The binder covers a mixed surface on ElaA, a protein from Halolactibacillus, where helices, strands and loops present aliphatic and aromatic side chains among polar and charged ones. It is a 77-residue minibinder.

Target sequence: MFQVKRFNELTTDKLYQLLKLRVDVFVVEQNCPYPEIDGLDQDCLHLFTEEAGVITSYCRLIPPGVLYNEPSIGRILVHQNYREKALGRAIVSEAIRVTKEAFNRGDIKIHAQVYLDDFYTSFGFKPVSDEYLEDGILHVDRVLSEDVKKQ

Starting binder: MINKNLKFEVRYRDETIERTLKQLSRLVNQLEYNFALFGEDMDISGMEFIVPDGASPEEKEEFAKLAARLEKIKEKQ

Backbone model:
Amino acid sequence: MFQVKRFNELTTDKLYQLLKLRVDVFVVEQNCPYPEIDGLDQDCLHLFTEEAGVITSYCRLIPPGVLYNEPSIGRILVHQNYREKALGRAIVSEAIRVTKEAFNRGDIKIHAQVYLDDFYTSFGFKPVSDEYLEDGILHVDRVLSEDVKKQ
Amino acid sequence: MINKNLKFEVRYRDETIERTLKQLSRLVNQLEYNFALFGEDMDISGMEFIVPDGASPEEKEEFAKLAARLEKIKEKQ
Repeated sequence: MFQVKRFNELTTDKLYQLLKLRVDVFVVEQNCPYPEIDGLDQDCLHLFTEEAGVITSYCRLIPPGVLYNEPSIGRILVHQNYREKALGRAIVSEAIRVTKEAFNRGDIKIHAQVYLDDFYTSFGFKPVSDEYLEDGILHVDRVLSEDVKKQ
Repeated sequence: MINKNLKFEVRYRDETIERTLKQLSRLVNQLEYNFALFGEDMDISGMEFIVPDGASPEEKEEFAKLAARLEKIKEKQ
């Protein structure tokens, strides 16, 4: 069951837990030192699942005008003990739905690894940039648009 | 499904082989993580490492270990 929280709706304990989980996954587990806590979180919605007080999956939803003109989705993670299922589709499906409703926009822009091209295409994301390297991995910007809410 | 080639070139002019190994190790860690999250939705079938000329026997062994980990992910697709 997904929950959506504004930054100021997070308790200090929950905020600590989600930031710790992000650092544990993206910096420690992946051995990738970078400033993972980047100053955008105060503006974001925080989308997560929880079991017995433990965050099991998470992403952040970035409002339009903060990273891009479009709203965006980032920091997609699953707690290491809950990775038995392909949860990436569930998180991204819910993130798309909530982002469109919360920000009243039909478009979403993401910064995506090229090796997930078929995955994001299956949701309707289309490439809008040339491929580029980030941390040695090819990326491309992609935009989701809906026919009913044309931009 | 048609697999698209991923262009992967992690080479820094004037970088040491040690820095290249660290960067490739980070890439393999990230691929292993993303495979755990996305599974068969990843397409890395065309990804291959380029071993720099002049690598020592020990460095070639390190590259081989990273390449084996990459191939293990590819086999799990």

All structures and binding effects described here, however plausible, are computed rather than measured. Each mutant is made from and compared with the baseline, the best design so far. Substitutions always refer to the binder.

Problem: How does E15K/L37I fare against the starting design?

Solution: It is predicted to fare far better and becomes the baseline. Binder Glu15 had no steady contact, whereas Lys15, on the second strand, reaches target Leu138. In the first helix, Leu37 lay against target Ile76, Val78 and Gly88; Ile37 meets Val78 and Arg83 and forms a backbone hydrogen bond with Gly88. Binder Arg13 also gains a salt bridge to target Asp117. Either substitution could account for the gain.

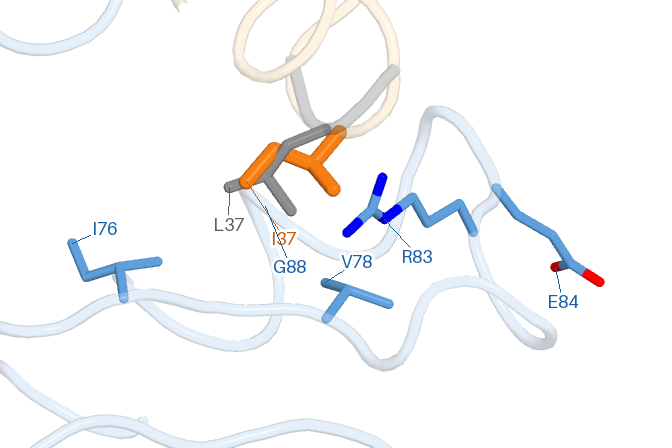
L37I, with the old side chain gray, the new one orange, and target residues including Ile76, Val78, Arg83 and Gly88 blue. In every panel, a dashed line is a polar contact in that particular model; some don't hold up in repeat predictions, and the text doesn't count them.

Problem: Evaluate how Y12Q/D43E affects the binder.

Solution: It is expected to underperform the baseline by a wide margin. On the binder's first strand, Tyr12 rested on target Val114 and Tyr115, a contact glutamine loses. In the loop after the helix, Glu43 keeps the backbone bond to target Tyr115 but brings its negative charge near Asp117 as well as Asp118. Lost ring packing and added repulsion may both contribute.

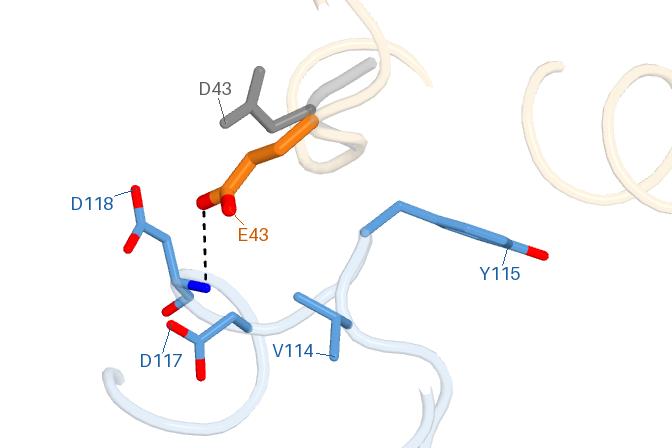
D43E beside target Val114, Tyr115, Asp117 and Asp118.

Problem: Weaker or stronger: the binder with L31R/I44T?

Solution: Much weaker, by prediction. Binder Leu31 in the helix and Ile44 in the loop both touched target Tyr115. Arg31 still does, adding a hydrogen bond involving the backbone, but Thr44 has no lasting contact. The target's ring may prefer nonpolar neighbours.

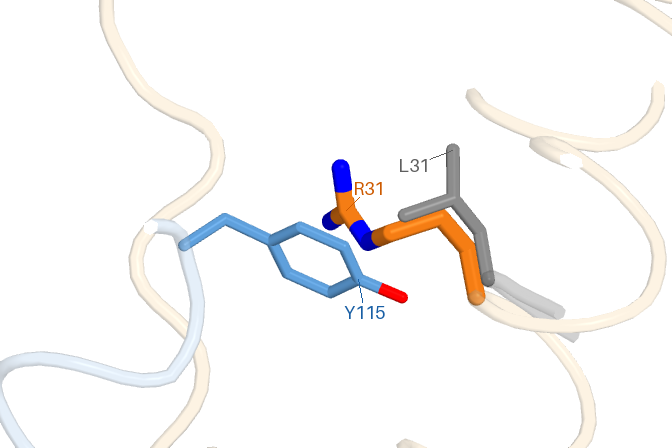
L31R beside target Tyr115.

Problem: How does R13F/I37E compare with the baseline?

Solution: It fares far worse in the prediction. Binder Arg13, in a loop, formed salt bridges with target Asp117 and Glu131, while Ile37 lay against target Val78 and Arg83. The mutant cannot be placed reliably, so its contacts are unknown. Removing a positive charge near acids and putting a carboxylate beside a valine are both plausible costs.

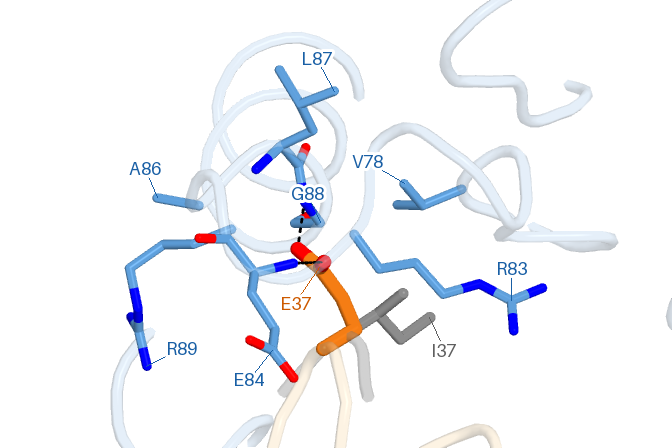
I37E with target Val78, Arg83, Glu84 and Gly88.

Problem: Assess the effect of Y12N/Y33F.

Solution: It is predicted to fall far short of the baseline. Binder Asn12 gives up the ring's contacts with target Val114 and Tyr115. In the helix, Phe33 still meets target Val25, Leu77 and Arg83, but it loses Phe26 and Gln30 and lacks the hydroxyl that bonded to the Ile76 backbone. The two costs cannot be separated.

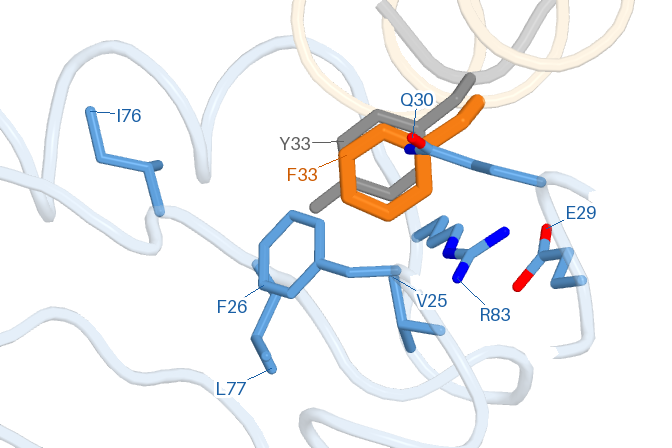
Y33F among target Val25, Phe26, Ile76, Leu77 and Arg83.

Problem: Is binding weaker or stronger with R13Y/Q30N?

Solution: Weaker, as modelled. Binder Tyr13 offers no steady replacement for the arginine's salt bridges. In the helix, Asn30 keeps contact with target Gln30 and Ile137 and makes hydrogen bonds to target Gln113 and Tyr115. That suggests the loss lies at position 13, though neither substitution is tested alone.

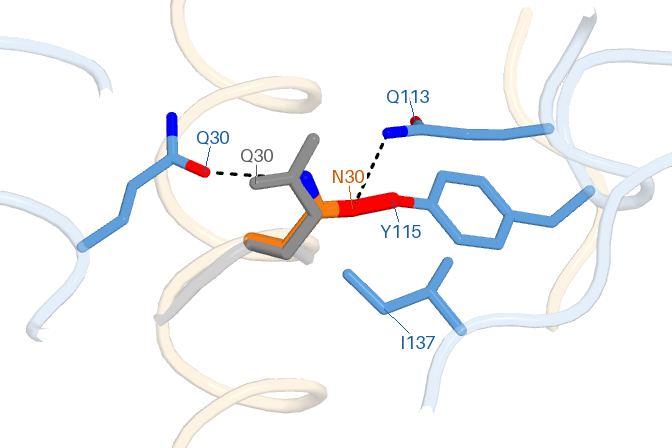
Q30N near target Gln30, Gln113, Tyr115 and Ile137.

Problem: How does the K15W/D43L mutant fare?

Solution: Its predicted binding is far worse. Binder Trp15 leaves target Leu138 and only grazes Gly136. Leu43 removes the charge beside target Asp118, but also loses the backbone bond to Tyr115. Nonpolar bulk appears to find little to settle against at either site.

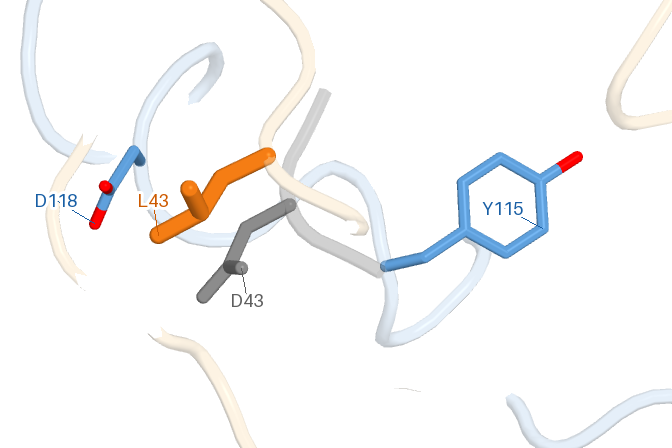
D43L beside target Tyr115 and Asp118.

Problem: Evaluate N34R/E40L against the baseline.

Solution: It is expected to roughly match the baseline and is not kept. In the binder's helix, Arg34 trades the asparagine's hydrogen bond to target Gln113 for packing against Tyr115, perhaps an even exchange. Binder loop position 40 has no steady contact as either glutamate or leucine.

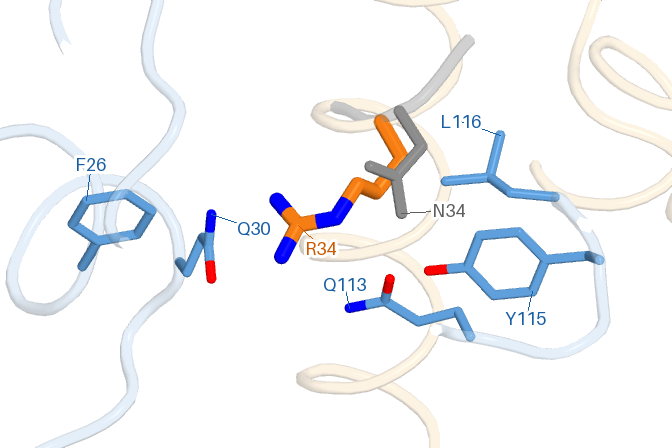
N34R with target Gln113, Tyr115 and Leu116.

Problem: Weaker or stronger: the binder with R19I/F35Y?

Solution: Much stronger, by prediction, and both substitutions join the baseline. On the second strand, Ile19 stays against target Gly136 without the arginine's hydrogen bond to its backbone. Helix position 35 has no steady contact before or after. Elsewhere, binder Lys15 gains a salt bridge to target Glu131, binder Gln23 meets target Asp135 and Gly136, and binder Arg13 now pairs with target Asp118. Branched isoleucine suits a strand and may help seat it, but the direct contacts do not explain the gain.

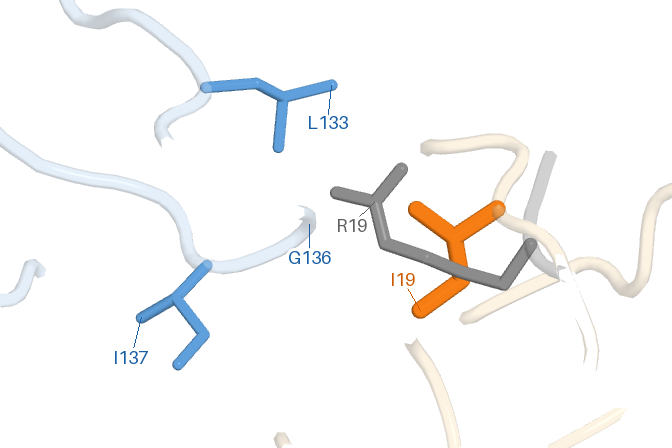
R19I beside target Leu133, Gly136 and Ile137.

Problem: Briefly, how does K15S/L27A fare?

Solution: Worse, in the computed comparison. Binder Lys15 lay along target Val114, Glu131 and Leu138, pairing with the glutamate; serine offers only a hydrogen bond to Glu131. In the helix, Ala27 touches target Gly136 and Ile137, whereas leucine reached Tyr115. Shortening either side chain may sacrifice useful packing.

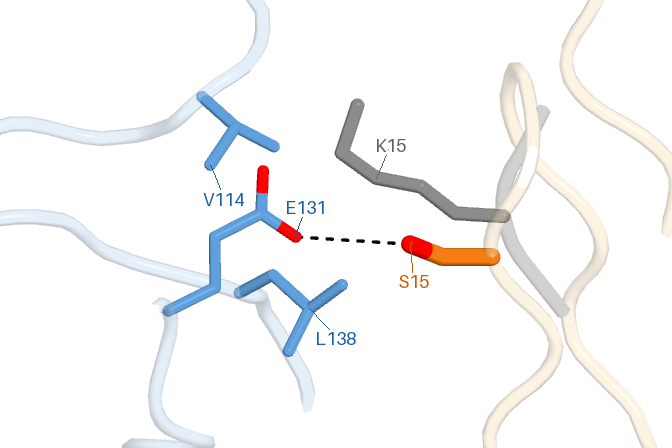
K15S with target Val114, Glu131 and Leu138.

Problem: Evaluate how N29E/A36S affects binding.

Solution: It is predicted to come out about level, so the baseline stands. Both sites are in the binder's helix. Glu29 still touches target Gln30 but loses the hydrogen bond to its backbone, and Ser36 only brushes target Arg83, where alanine packed. These contacts seem to tolerate some loosening.

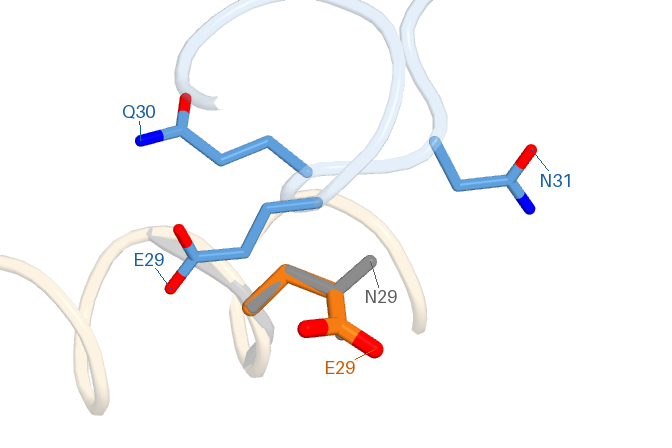
N29E near target Glu29, Gln30 and Asn31.

Problem: Does R13I/I37Y make binding weaker or stronger?

Solution: Weaker, as computed. Binder Ile13 cannot keep the salt bridge to target Asp118. Tyr37 remains against target Val78 but loses the backbone bond to Gly88. The ring may be too large to let the helix sit as before, though the lost charge could also explain the result.

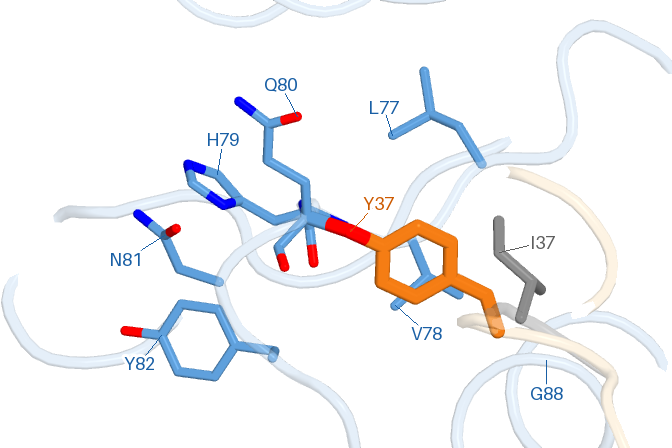
I37Y among target Leu77, Val78, Gln80 and Gly88.

Problem: How does Y12W/I17T compare with the baseline?

Solution: It is predicted to fare about equally and is not carried forward. Binder Trp12 covers target Val114 and Tyr115 as tyrosine did, and Thr17, on the second strand, keeps the isoleucine's contacts with target Leu133 and Leu138. Preserving an aromatic ring at one site and a branched shape at the other may be enough.

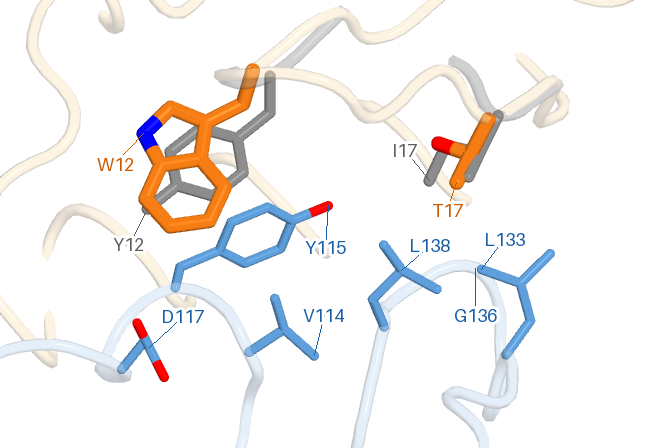
Y12W and I17T with target Val114, Tyr115, Leu133 and Leu138.

Problem: Assess what A36P/D43F does to the binder.

Solution: It is expected to underperform the baseline. Binder Pro36 keeps contact with target Arg83 and adds Glu84, but proline lacks a backbone NH and may strain the helix. Phe43 removes the like charge near target Asp118, yet hardly engages that residue or Tyr115. Binder Gln30 and Asn34 both lose hydrogen bonds to target Gln113, suggesting a shifted helix.

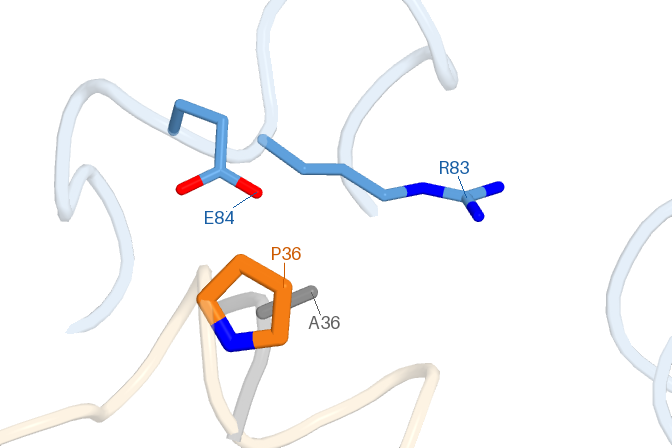
A36P beside target Arg83 and Glu84.

Problem: Weaker or stronger: the binder with R13K/I44R?

Solution: Weaker, in the model. Binder Lys13 keeps the positive charge but only skims target Asp118, perhaps because it lacks arginine's reach and broad guanidinium group. Arg44 loses even the isoleucine's faint contact with target Tyr115, so it may share the cost.

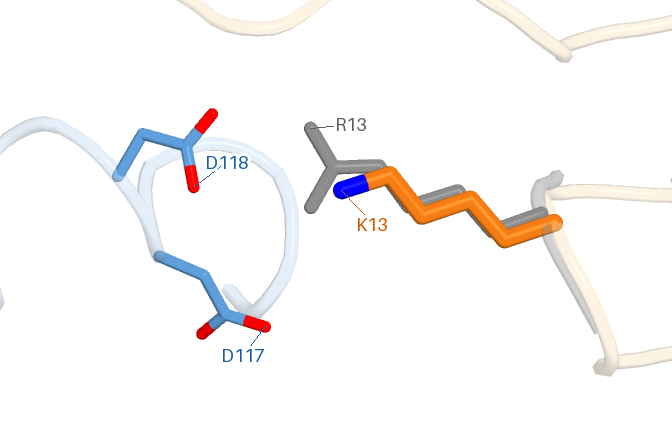
R13K near target Asp117 and Asp118.

Problem: Describe briefly how K15T/I17V fares.

Solution: About equally, by prediction, so the baseline stays. Binder Thr15 replaces the salt bridge to target Glu131 with a hydrogen bond and, unlike serine, still touches Leu138. Val17 retains the contacts with target Leu133 and Leu138. A positive charge at binder position 15 therefore seems optional.

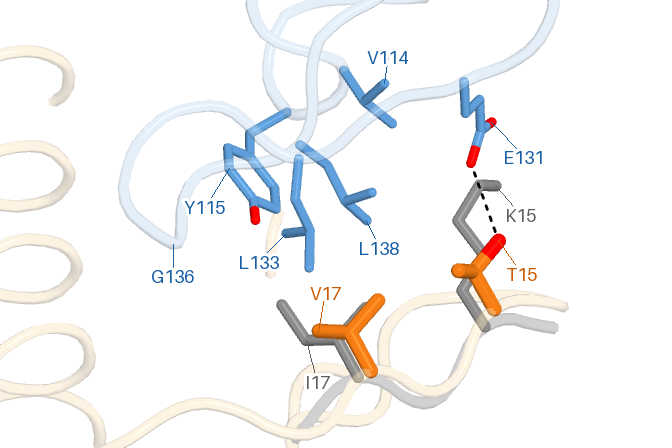
K15T and I17V with target Glu131, Leu133 and Leu138.

Problem: Evaluate the effect of K15E/I37H.

Solution: It is predicted to trail the baseline by far. Binder Glu15 faces target Glu131 with a like charge where lysine formed a salt bridge. His37 bonds to the backbone of target Val78 instead of Gly88, and nearby binder Tyr33 loses its hold on target Ile76, Leu77 and Arg83. Repulsion and disturbed helix packing are both likely contributors.

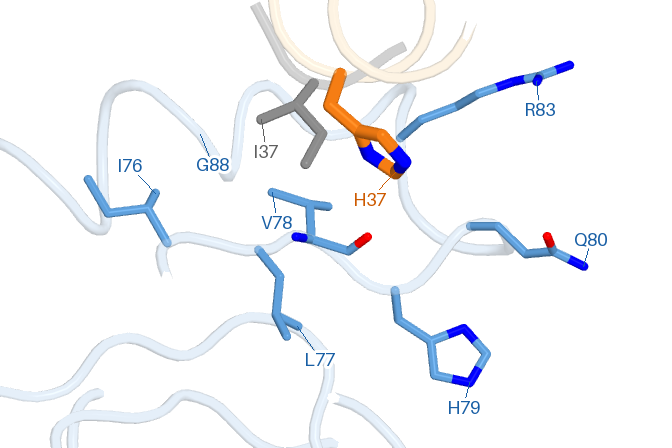
I37H among target Ile76, Val78, Gln80, Arg83 and Gly88.

Problem: Is the Y12T/I37T mutant weaker or stronger?

Solution: Weaker, as modelled. Binder Thr37 preserves the isoleucine's contact with target Val78 and its backbone bond to Gly88. Thr12, however, loses target Val114 and Tyr115, and neighbouring binder Arg13 loses its salt bridge. This points toward the missing ring, without isolating it.

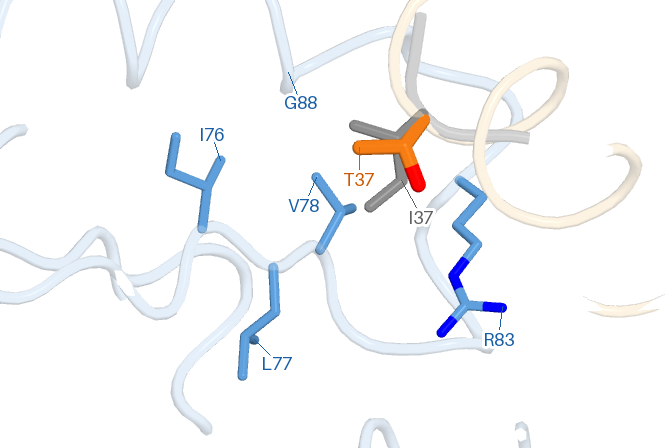
I37T with target Val78, Arg83 and Gly88.

Problem: How does R13V/Q23M fare against the baseline?

Solution: It is predicted to fare worse. In the binder's helix, Met23 lies against target Asp135 and Gly136 just as glutamine did, while Val13 forfeits the salt bridge to target Asp118. The lost arginine is the likelier cause, in line with the other mutants at that position.

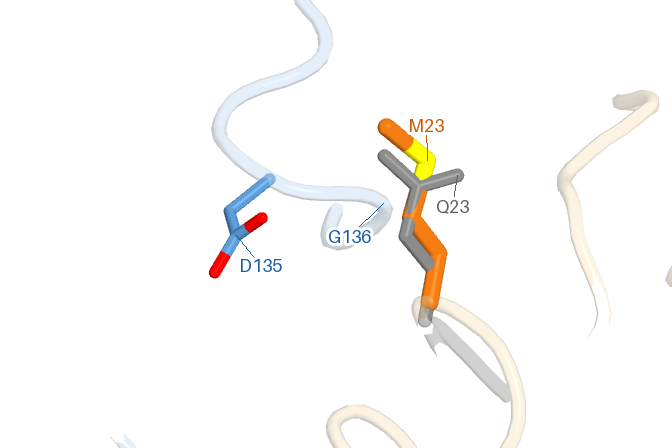
Q23M beside target Asp135 and Gly136.

The best design overall carries E15K/R19I/F35Y/L37I. It is predicted to bind far better than the starting design, and its interface is modelled with confidence.

Final binder: MINKNLKFEVRYRDKTIEITLKQLSRLVNQLEYNYAIFGEDMDISGMEFIVPDGASPEEKEEFAKLAARLEKIKEKQ

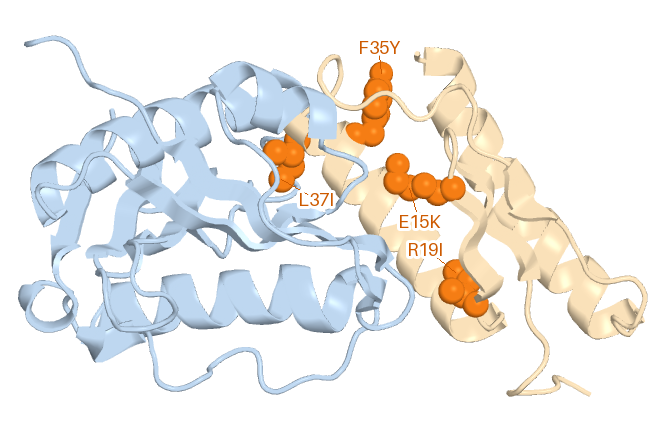
The whole final complex, with the target pale blue, the binder pale orange, and side chains that differ from the start as orange spheres.

The predictions favor a binder that surrounds target Tyr115 with nonpolar side chains, here Tyr12, Leu27, Leu31, Met42 and Met47, while binder Phe38 covers target Leu116 and Phe119. Binder position 12 appears to need an aromatic ring, either tyrosine or tryptophan. Along the helix, the favored design has Tyr33, which combines packing with hydrogen bonds to the backbone of target Ile76 and Val78, and compact Ile37, which meets target Val78 and bonds to Gly88.

Facing the target's acidic residues, the predictions favor arginine at binder position 13, and lysine or threonine at 15, where it can reach both target Glu131 and Leu138. Binder position 17 accepts branched isoleucine, valine or threonine, and Ile19 and Tyr35 are favored as a pair.

Because substitutions always come in pairs, these preferences are inferences. With that limit, the predictions argue against replacing binder Arg13, removing the ring at 12, placing an acid at 15, or putting proline at 36. They also disfavor charged or bulky residues at 37, polar ones at 31 and 44, and anything larger than aspartate at 43.